# Mutations in a minibinder against a RelE/StbE family toxin

Target, a bacterial type II toxin-antitoxin system mRNA interferase toxin of the RelE/StbE family: MAYQVKFEEKAKADFAKLDNSVKIKILKYLKKIEERDDPRTLGEELAENLAGYWRYRVGDFRLIAEIQDDVFVVLMLVIDKRATVYKIAAKRLAK

Starting minibinder, 64 residues: EVEDLIEIYEEFREEFIEAAKGMPEKDRVIAKKGEEAGARGDRREAAELFLQLAIAELFVRSSS

Here is the predicted structure of the unmutated complex.
Amino acid sequence: MAYQVKFEEKAKADFAKLDNSVKIKILKYLKKIEERDDPRTLGEELAENLAGYWRYRVGDFRLIAEIQDDVFVVLMLVIDKRATVYKIAAKRLAK
Amino acid sequence: EVEDLIEIYEEFREEFIEAAKGMPEKDRVIAKKGEEAGARGDRREAAELFLQLAIAELFVRSSS
């Protein structure tokens, strides 16, 4: 049973501003996620104020996602460089 | 960067062309232009056009 990657609206904006070379690397990575029966075989679960969200690493960038098992979707929520992604994720996702 | 674009074109070329058949006319035009660029040996243009198609497909499926 295969999961499909989808982008939340703010993640679309995050992705759209990236250089084409970065977009390509991320797209290749998303295909790897979709090839897996279990999207949790890649990446790592976040902890503390972002507990329950999943993180994928693509070069210098990080993809923060919510894995929605009920609809078989990996929903991308935040895309940014490793240095800033957690600040952005805390702002958008944590309280 | 250019080599990454070419890799996407070569690895996913037929998948993107097949997906475009079910998409709006503007996206089918992009796929056709990508094929034409590839046929004349303009690999950079072909890869850039297929990148545009891949992004369009991803955003369309995310809008449901």

The site comprised a target strand, from Gln4 to Phe7, and a helical surface where hydrophobic Phe15 and Ile24 lay among lysines. The binder met it mainly through helices 1 and 3. All structures and effects on binding were computed, and none was measured. Each candidate was compared with its parent, the best design at that point.

## E1D, D4E and Q52E

Binder Glu1, in the N-terminal loop, rested against target Ser21. Asp4 in helix 1 grazed target Ile24, and Gln52 in helix 3 had no persistent partner. The triple variant was predicted to bind about as tightly as the parent and was set aside. Glu4 reached target Ile24 and Lys25 while Asp1 drew back from Ser21, so small effects may have cancelled. Glu52 remained outside the interface.

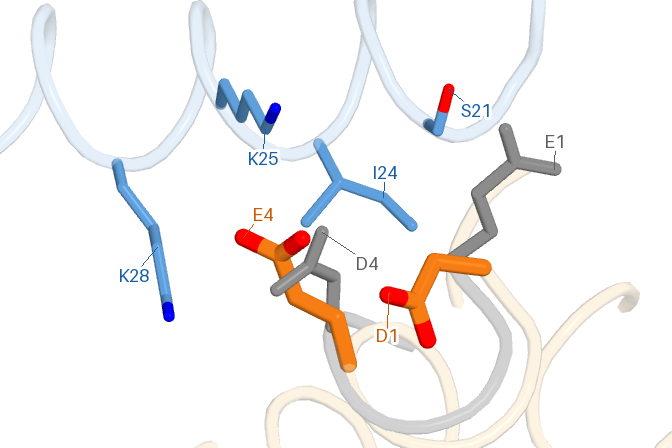
D4E and E1D, with old side chains in gray, new ones in orange, and target Ser21, Ile24, Lys25 and Lys28 in blue. In every panel, a dashed line is a polar contact in that particular model; the text goes by what most predictions agree on, which may be fewer bonds.

## S63D

Binder Ser63, at the end of helix 3, hydrogen-bonded to target Lys12. In terms of predicted binding, S63D was neither a gain nor a loss, and the parent stood. Aspartate formed a salt bridge with Lys12 but also approached target Glu9, whose like charge probably offset the attraction.

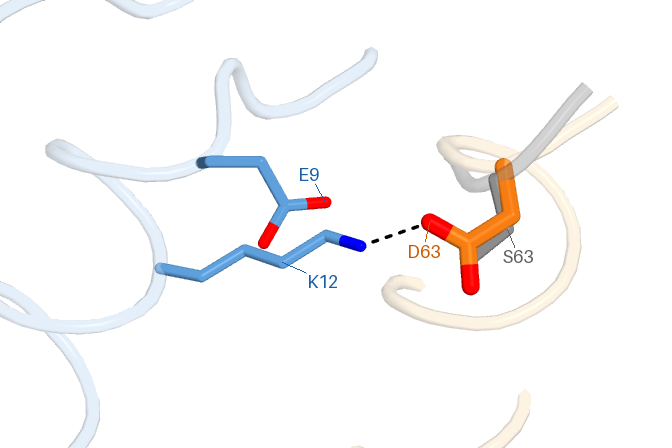
S63D beside target Glu9 and Lys12.

## I8F

Binder Ile8 in helix 1 lay against target Ile24 and Lys28. In silico, I8F looked like an upgrade, and the candidate became the parent. Phenylalanine kept both contacts and added target Leu27, suggesting that the larger ring filled hydrophobic space beyond the reach of isoleucine.

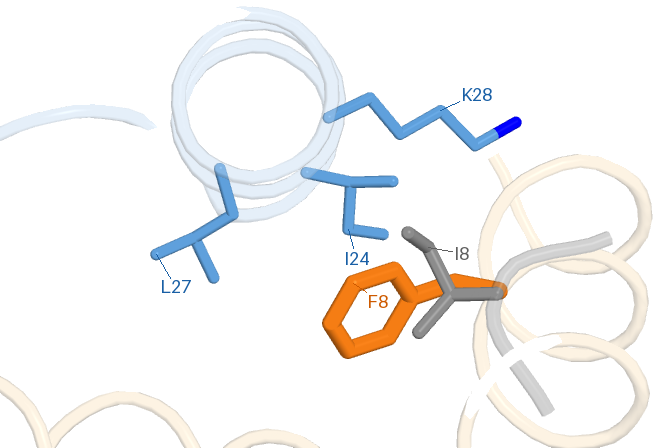
I8F with target Ile24, Leu27 and Lys28.

## E1D

In this parent, binder Glu1 only brushed target Ser21. Taken alone, E1D was predicted to tighten binding, and it was carried forward. Asp1 made only glancing contact with target Ser21 and Ile24, which did not explain the gain.

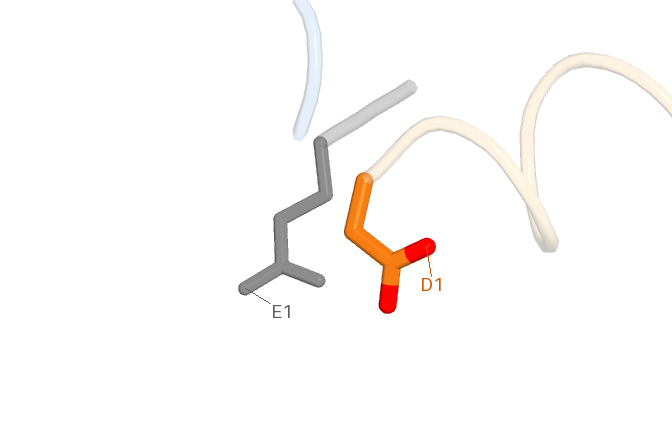
E1D, with no target residue near enough to be drawn.

## L5E

Binder Leu5 in helix 1 leaned on target Ile24. For modelled binding, L5E was neither an advance nor a setback, and the parent was retained. Glutamate still touched Ile24, presumably because its methylene groups could stand in for part of the leucine.

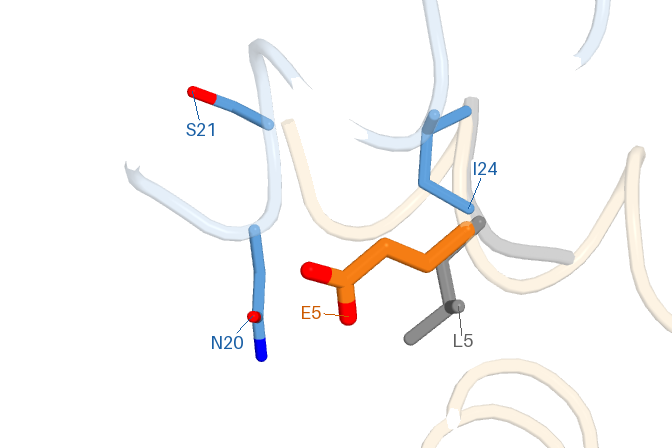
L5E near target Asn20, Ser21 and Ile24.

## L5R, E15D and L58M

In binder helix 1, Leu5 touched target Ile24 and Glu15 formed a salt bridge with target Lys31; in helix 3, Leu58 met target Phe7. Computationally, the combination looked like a downgrade and was dropped. Arg5 still touched Ile24, but the shorter Asp15 lost the salt bridge. Met58 contacted target Val5 and Phe7, and binder Phe59 also reached Phe7. The loss could not be assigned to any one mutation.

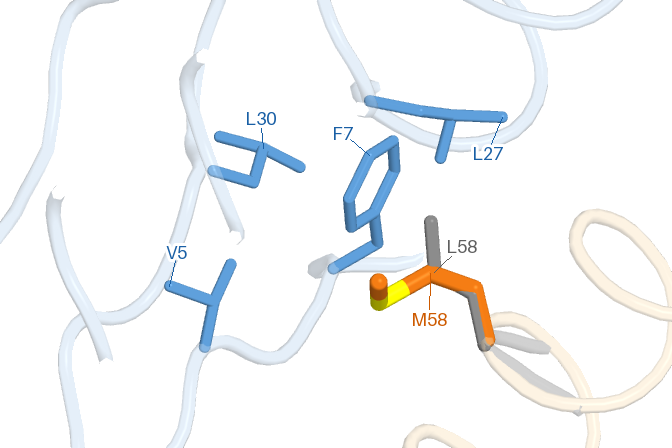
L58M among target Val5, Phe7, Leu27 and Leu30.

## R61K

Binder Arg61 in helix 3 engaged target Gln4 by packing, the Val5 backbone by a hydrogen bond, and Glu34 by a salt bridge. The R61K variant was predicted to bind far less tightly than the parent and was discarded. Lysine kept only the Gln4 contact. Elsewhere, binder Phe59 gained target Phe7, while binder Asp4, Phe8 and Phe16 lost target Lys25, Lys28 and Lys31, respectively. Positive charge alone apparently could not replace the reach and multiple hydrogen-bond donors of arginine.

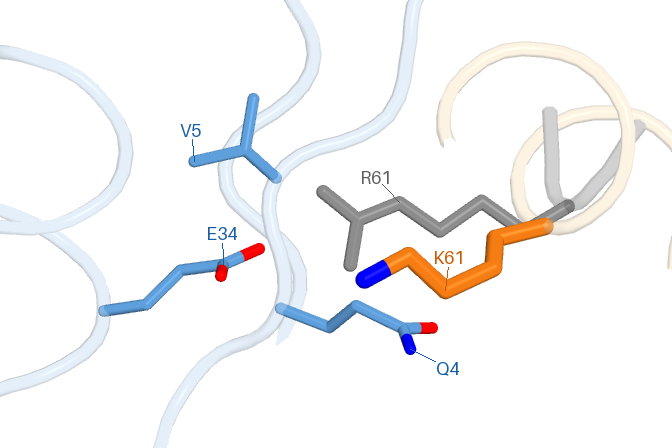
R61K with target Gln4, Val5 and Glu34.

## S63D on the E1D and I8F background

Binder Ser63 still hydrogen-bonded to target Lys12. In terms of computed binding, S63D was level with the parent and was not kept. As before, a salt bridge to Lys12 came with proximity to target Glu9, and the two effects probably balanced.

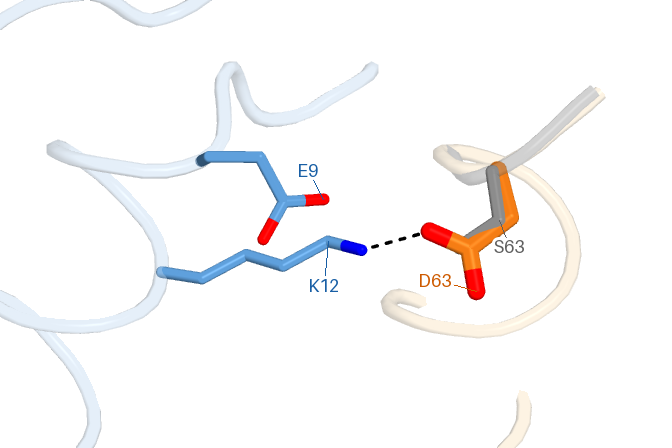
S63D with target Glu9 and Lys12.

## F12N

Binder Phe12 in helix 1 lay against target Lys31. Checked in silico, F12N appeared to be a downgrade, so phenylalanine stayed. Asparagine hydrogen-bonded to Lys31, binder Phe16 lost its contact with that lysine, and binder Ile55 gained one with target Lys23. A hydrogen bond competing with water was probably a poor exchange for a ring covering the hydrocarbon portion of lysine.

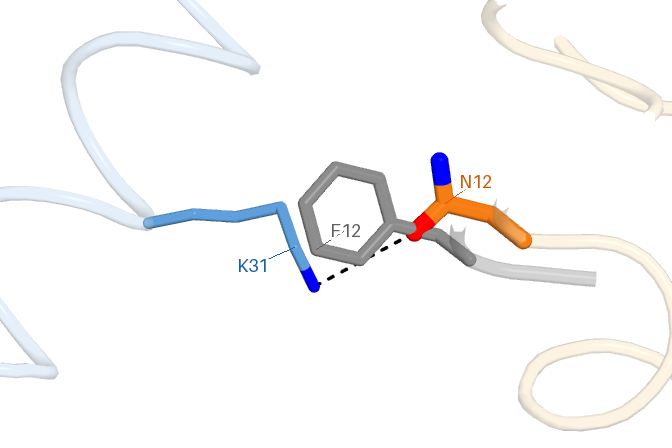
F12N beside target Lys31.

## L5E, F16L and S64Q

In binder helix 1, Leu5 touched target Ile24 and Phe16 touched target Lys31, while the C-terminal Ser64 had no stable partner. This variant was expected to bind more tightly than the parent, and all three mutations were carried forward. Glu5 kept Ile24 and hydrogen-bonded to target Asn20, Gln64 made a backbone hydrogen bond to target Lys6, and Leu16 made no lasting contact. Binder Ile55 gained target Lys23, and binder Asp4 lost its salt bridge to target Lys25. The new hydrogen bonds may have helped, but L5E alone had been neutral, and no single mutation could be credited.

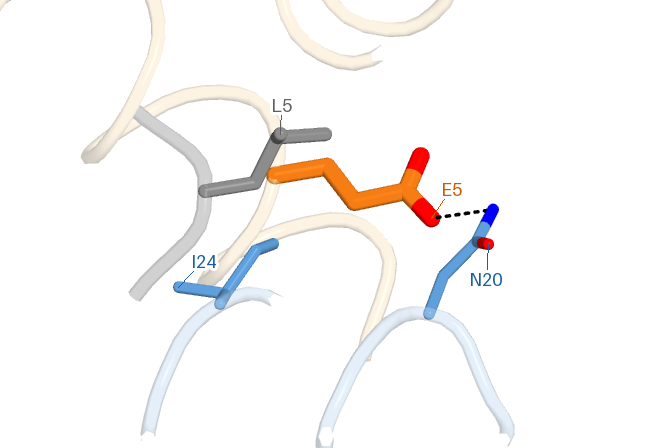
L5E with target Asn20 and Ile24.

## E15W

Binder Glu15 formed a salt bridge with target Lys31. In terms of predicted binding, E15W brought neither gain nor loss, and the parent stood. Tryptophan lay against the same lysine, so packing may have compensated for the missing ion pair, or that pair may have contributed little.

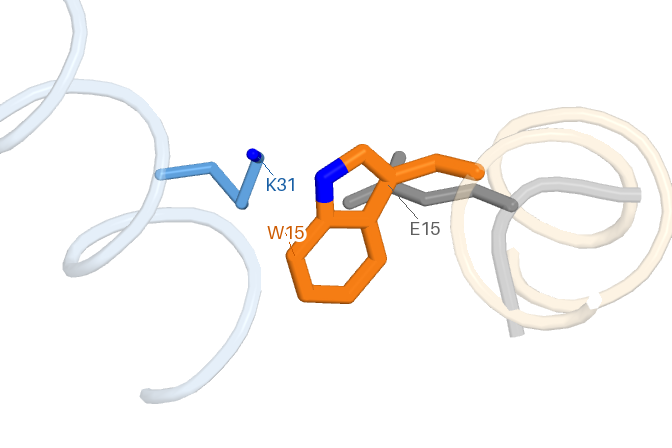
E15W beside target Lys31.

## I55T

Binder Ile55 in helix 3 contacted target Phe15 and Lys23. In silico, I55T appeared to make little difference and was not adopted. Threonine kept Phe15 but lost Lys23, while binder Glu48 gained a hydrogen bond to target Asn20. The smaller branched side chain perhaps preserved enough of the packing.

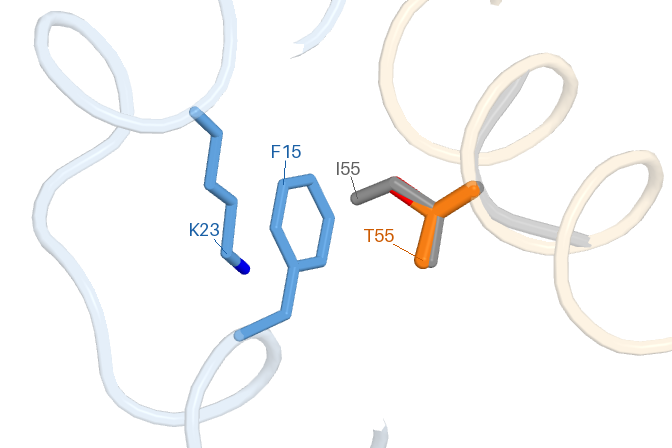
I55T with target Phe15 and Lys23.

## E5D

Binder Glu5 hydrogen-bonded to target Asn20 and rested on target Ile24. Taken alone, E5D was predicted to weaken binding, and glutamate was retained. Aspartate kept Ile24 but lost the hydrogen bond, although binder Asp4 regained its salt bridge to target Lys25. Shorter reach may have mattered. Because leucine had also served here without that bond, the lower helix propensity of aspartate was another plausible cause.

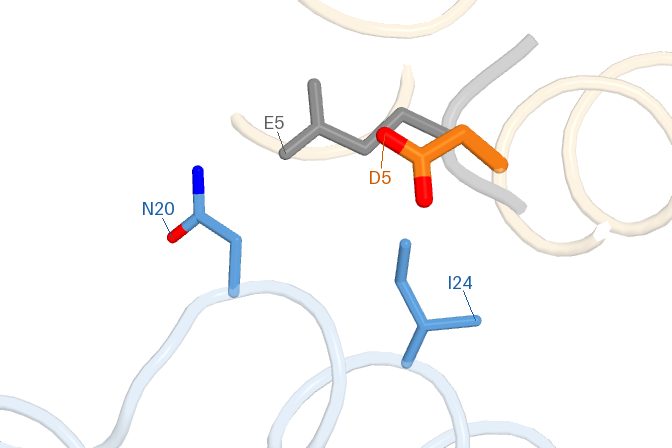
E5D near target Asn20 and Ile24.

## F8L

Binder Phe8 sat against target Ile24, Leu27 and Lys28. For modelled binding, F8L was a large step backward and was discarded. Leucine, like the original isoleucine, touched Ile24 and Lys28 but missed Leu27. Hydrophobicity therefore seemed insufficient without the size and shape of the ring.

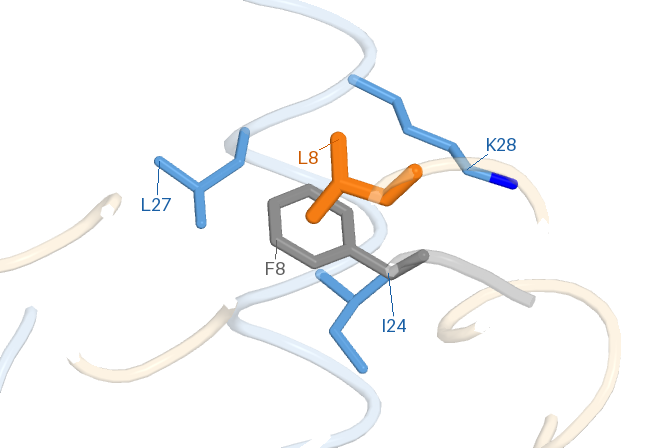
F8L with target Ile24, Leu27 and Lys28.

## F59Q

Binder Phe59 in helix 3 covered target Lys12 and Phe15. Computationally, F59Q looked like an even trade, leaving the parent in place. Glutamine only skimmed Lys12, and binder Ile55 lost target Phe15 and Lys23. The contacts did not explain this tolerance, although the patch may have contributed little.

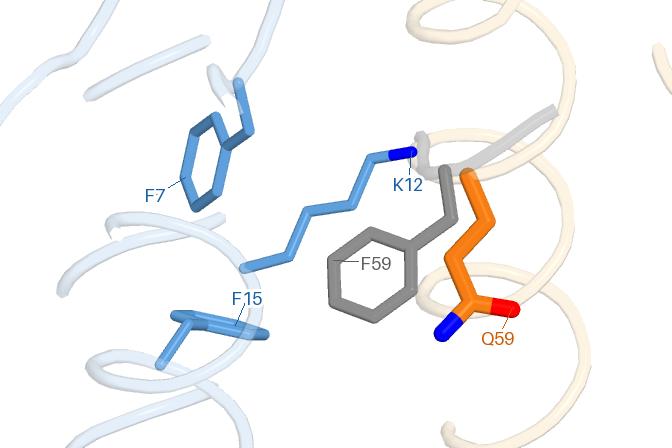
F59Q near target Phe7, Lys12 and Phe15.

## F8H

The ring of binder Phe8 spanned target Ile24, Leu27 and Lys28. The F8H variant was predicted to bind much less tightly than the parent and was dropped. Histidine retained only Lys28, and binder Tyr9 took up contact with target Ile24. A smaller, more polar ring was probably a poor match for the two aliphatic target residues.

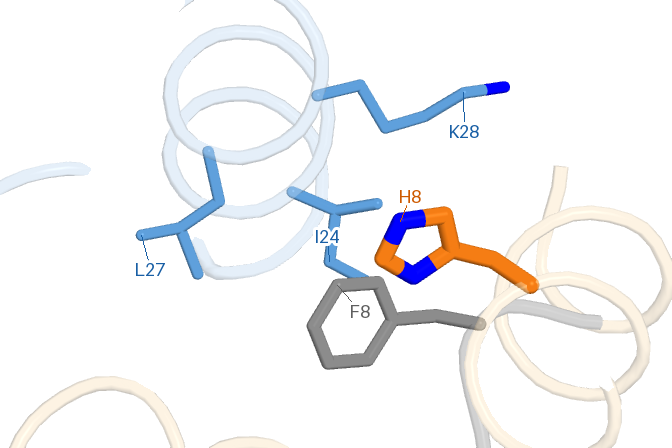
F8H with target Ile24, Leu27 and Lys28.

## R61N

In this parent, binder Arg61 lay against target Gln4 and formed a salt bridge with target Glu34. In terms of computed binding, R61N was a major setback, and arginine stayed. Asparagine merely grazed target Gln4 and Lys6. Binder Phe59 gained target Phe7, while binder Phe8 lost target Lys28. Both replacements of Arg61 thus forfeited the Glu34 salt bridge, a likely shared cause of their losses.

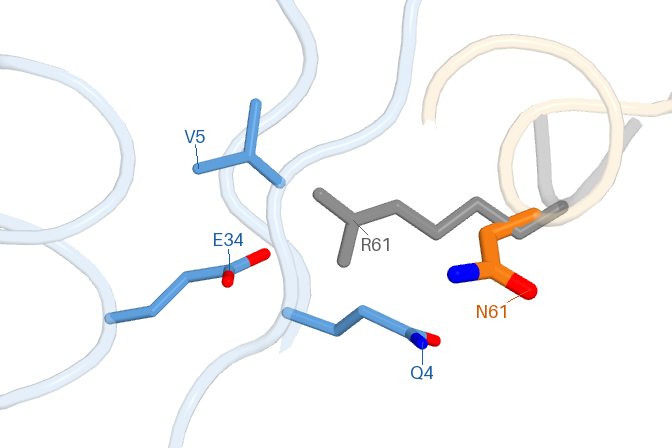
R61N with target Gln4, Val5 and Glu34.

## L58D

Binder Leu58 nestled against target Phe7 and Leu30. Checked in silico, L58D looked like a severe downgrade and was discarded. The candidate could not be placed reliably on the target, so no new contacts could be assigned. Burying a carboxylate against these hydrophobic residues would probably be costly.

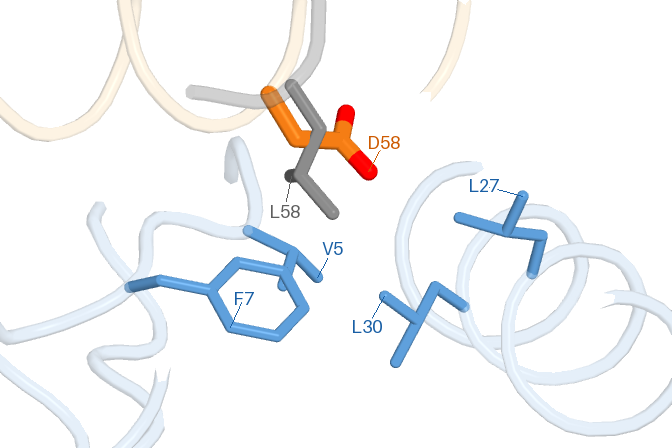
L58D with target Val5, Phe7, Leu27 and Leu30.

## E7K

Binder Glu7 in helix 1 had formed a salt bridge with target Lys28 in the starting design but only brushed it in this parent. Taken alone, the E7K variant was expected to bind about as tightly as the parent and was not kept. Lys7 had no persistent target contact. Tolerance of the charge reversal suggested that this position was peripheral.

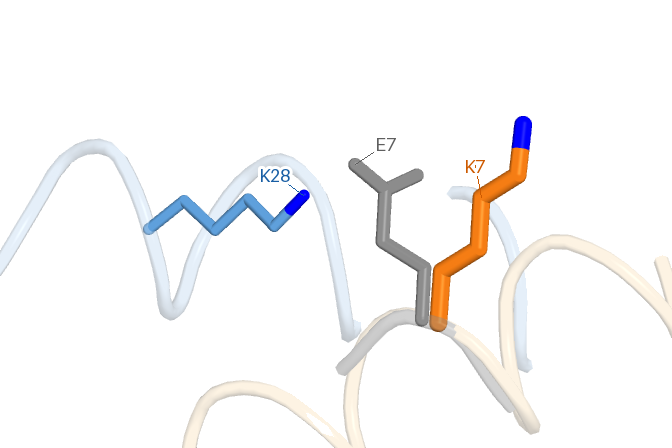
E7K near target Lys28.

## The final design and the preferences of the site

The best design overall carried E1D, L5E, I8F, F16L and S64Q: DVEDEIEFYEEFREELIEAAKGMPEKDRVIAKKGEEAGARGDRREAAELFLQLAIAELFVRSSQ

It was predicted to bind far better than the starting design, and its interface was modelled with confidence.

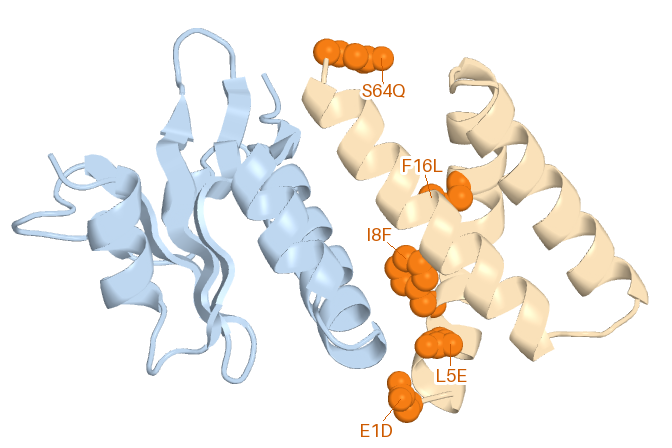
The final complex, with the target in pale blue, the binder in pale orange, and side chains that differ from the start as orange spheres.

The predictions favored three binder anchors. Position 8 did best with phenylalanine, large and nonpolar enough to cover target Ile24 and reach Leu27. Position 61 called for arginine, which linked target Gln4 on the strand with Glu34 on the helix. Position 58 suited a hydrophobic side chain such as leucine against target Phe7 and Leu30. In support, they favored binder Phe12 over asparagine against target Lys31, and glutamate over aspartate at position 5 near target Asn20. Binder Asp1 helped for no evident reason, and Leu16 and Gln64 were favored only as a group with Glu5.

Binder positions 7, 15, 55, 59 and 63 each tolerated the single mutation tried there. Although the site was rich in lysine, added negative charge did not by itself improve predicted binding. The predictions argued mainly against a smaller or more polar residue at binder position 8, aspartate at position 58, and replacing Arg61, even with lysine.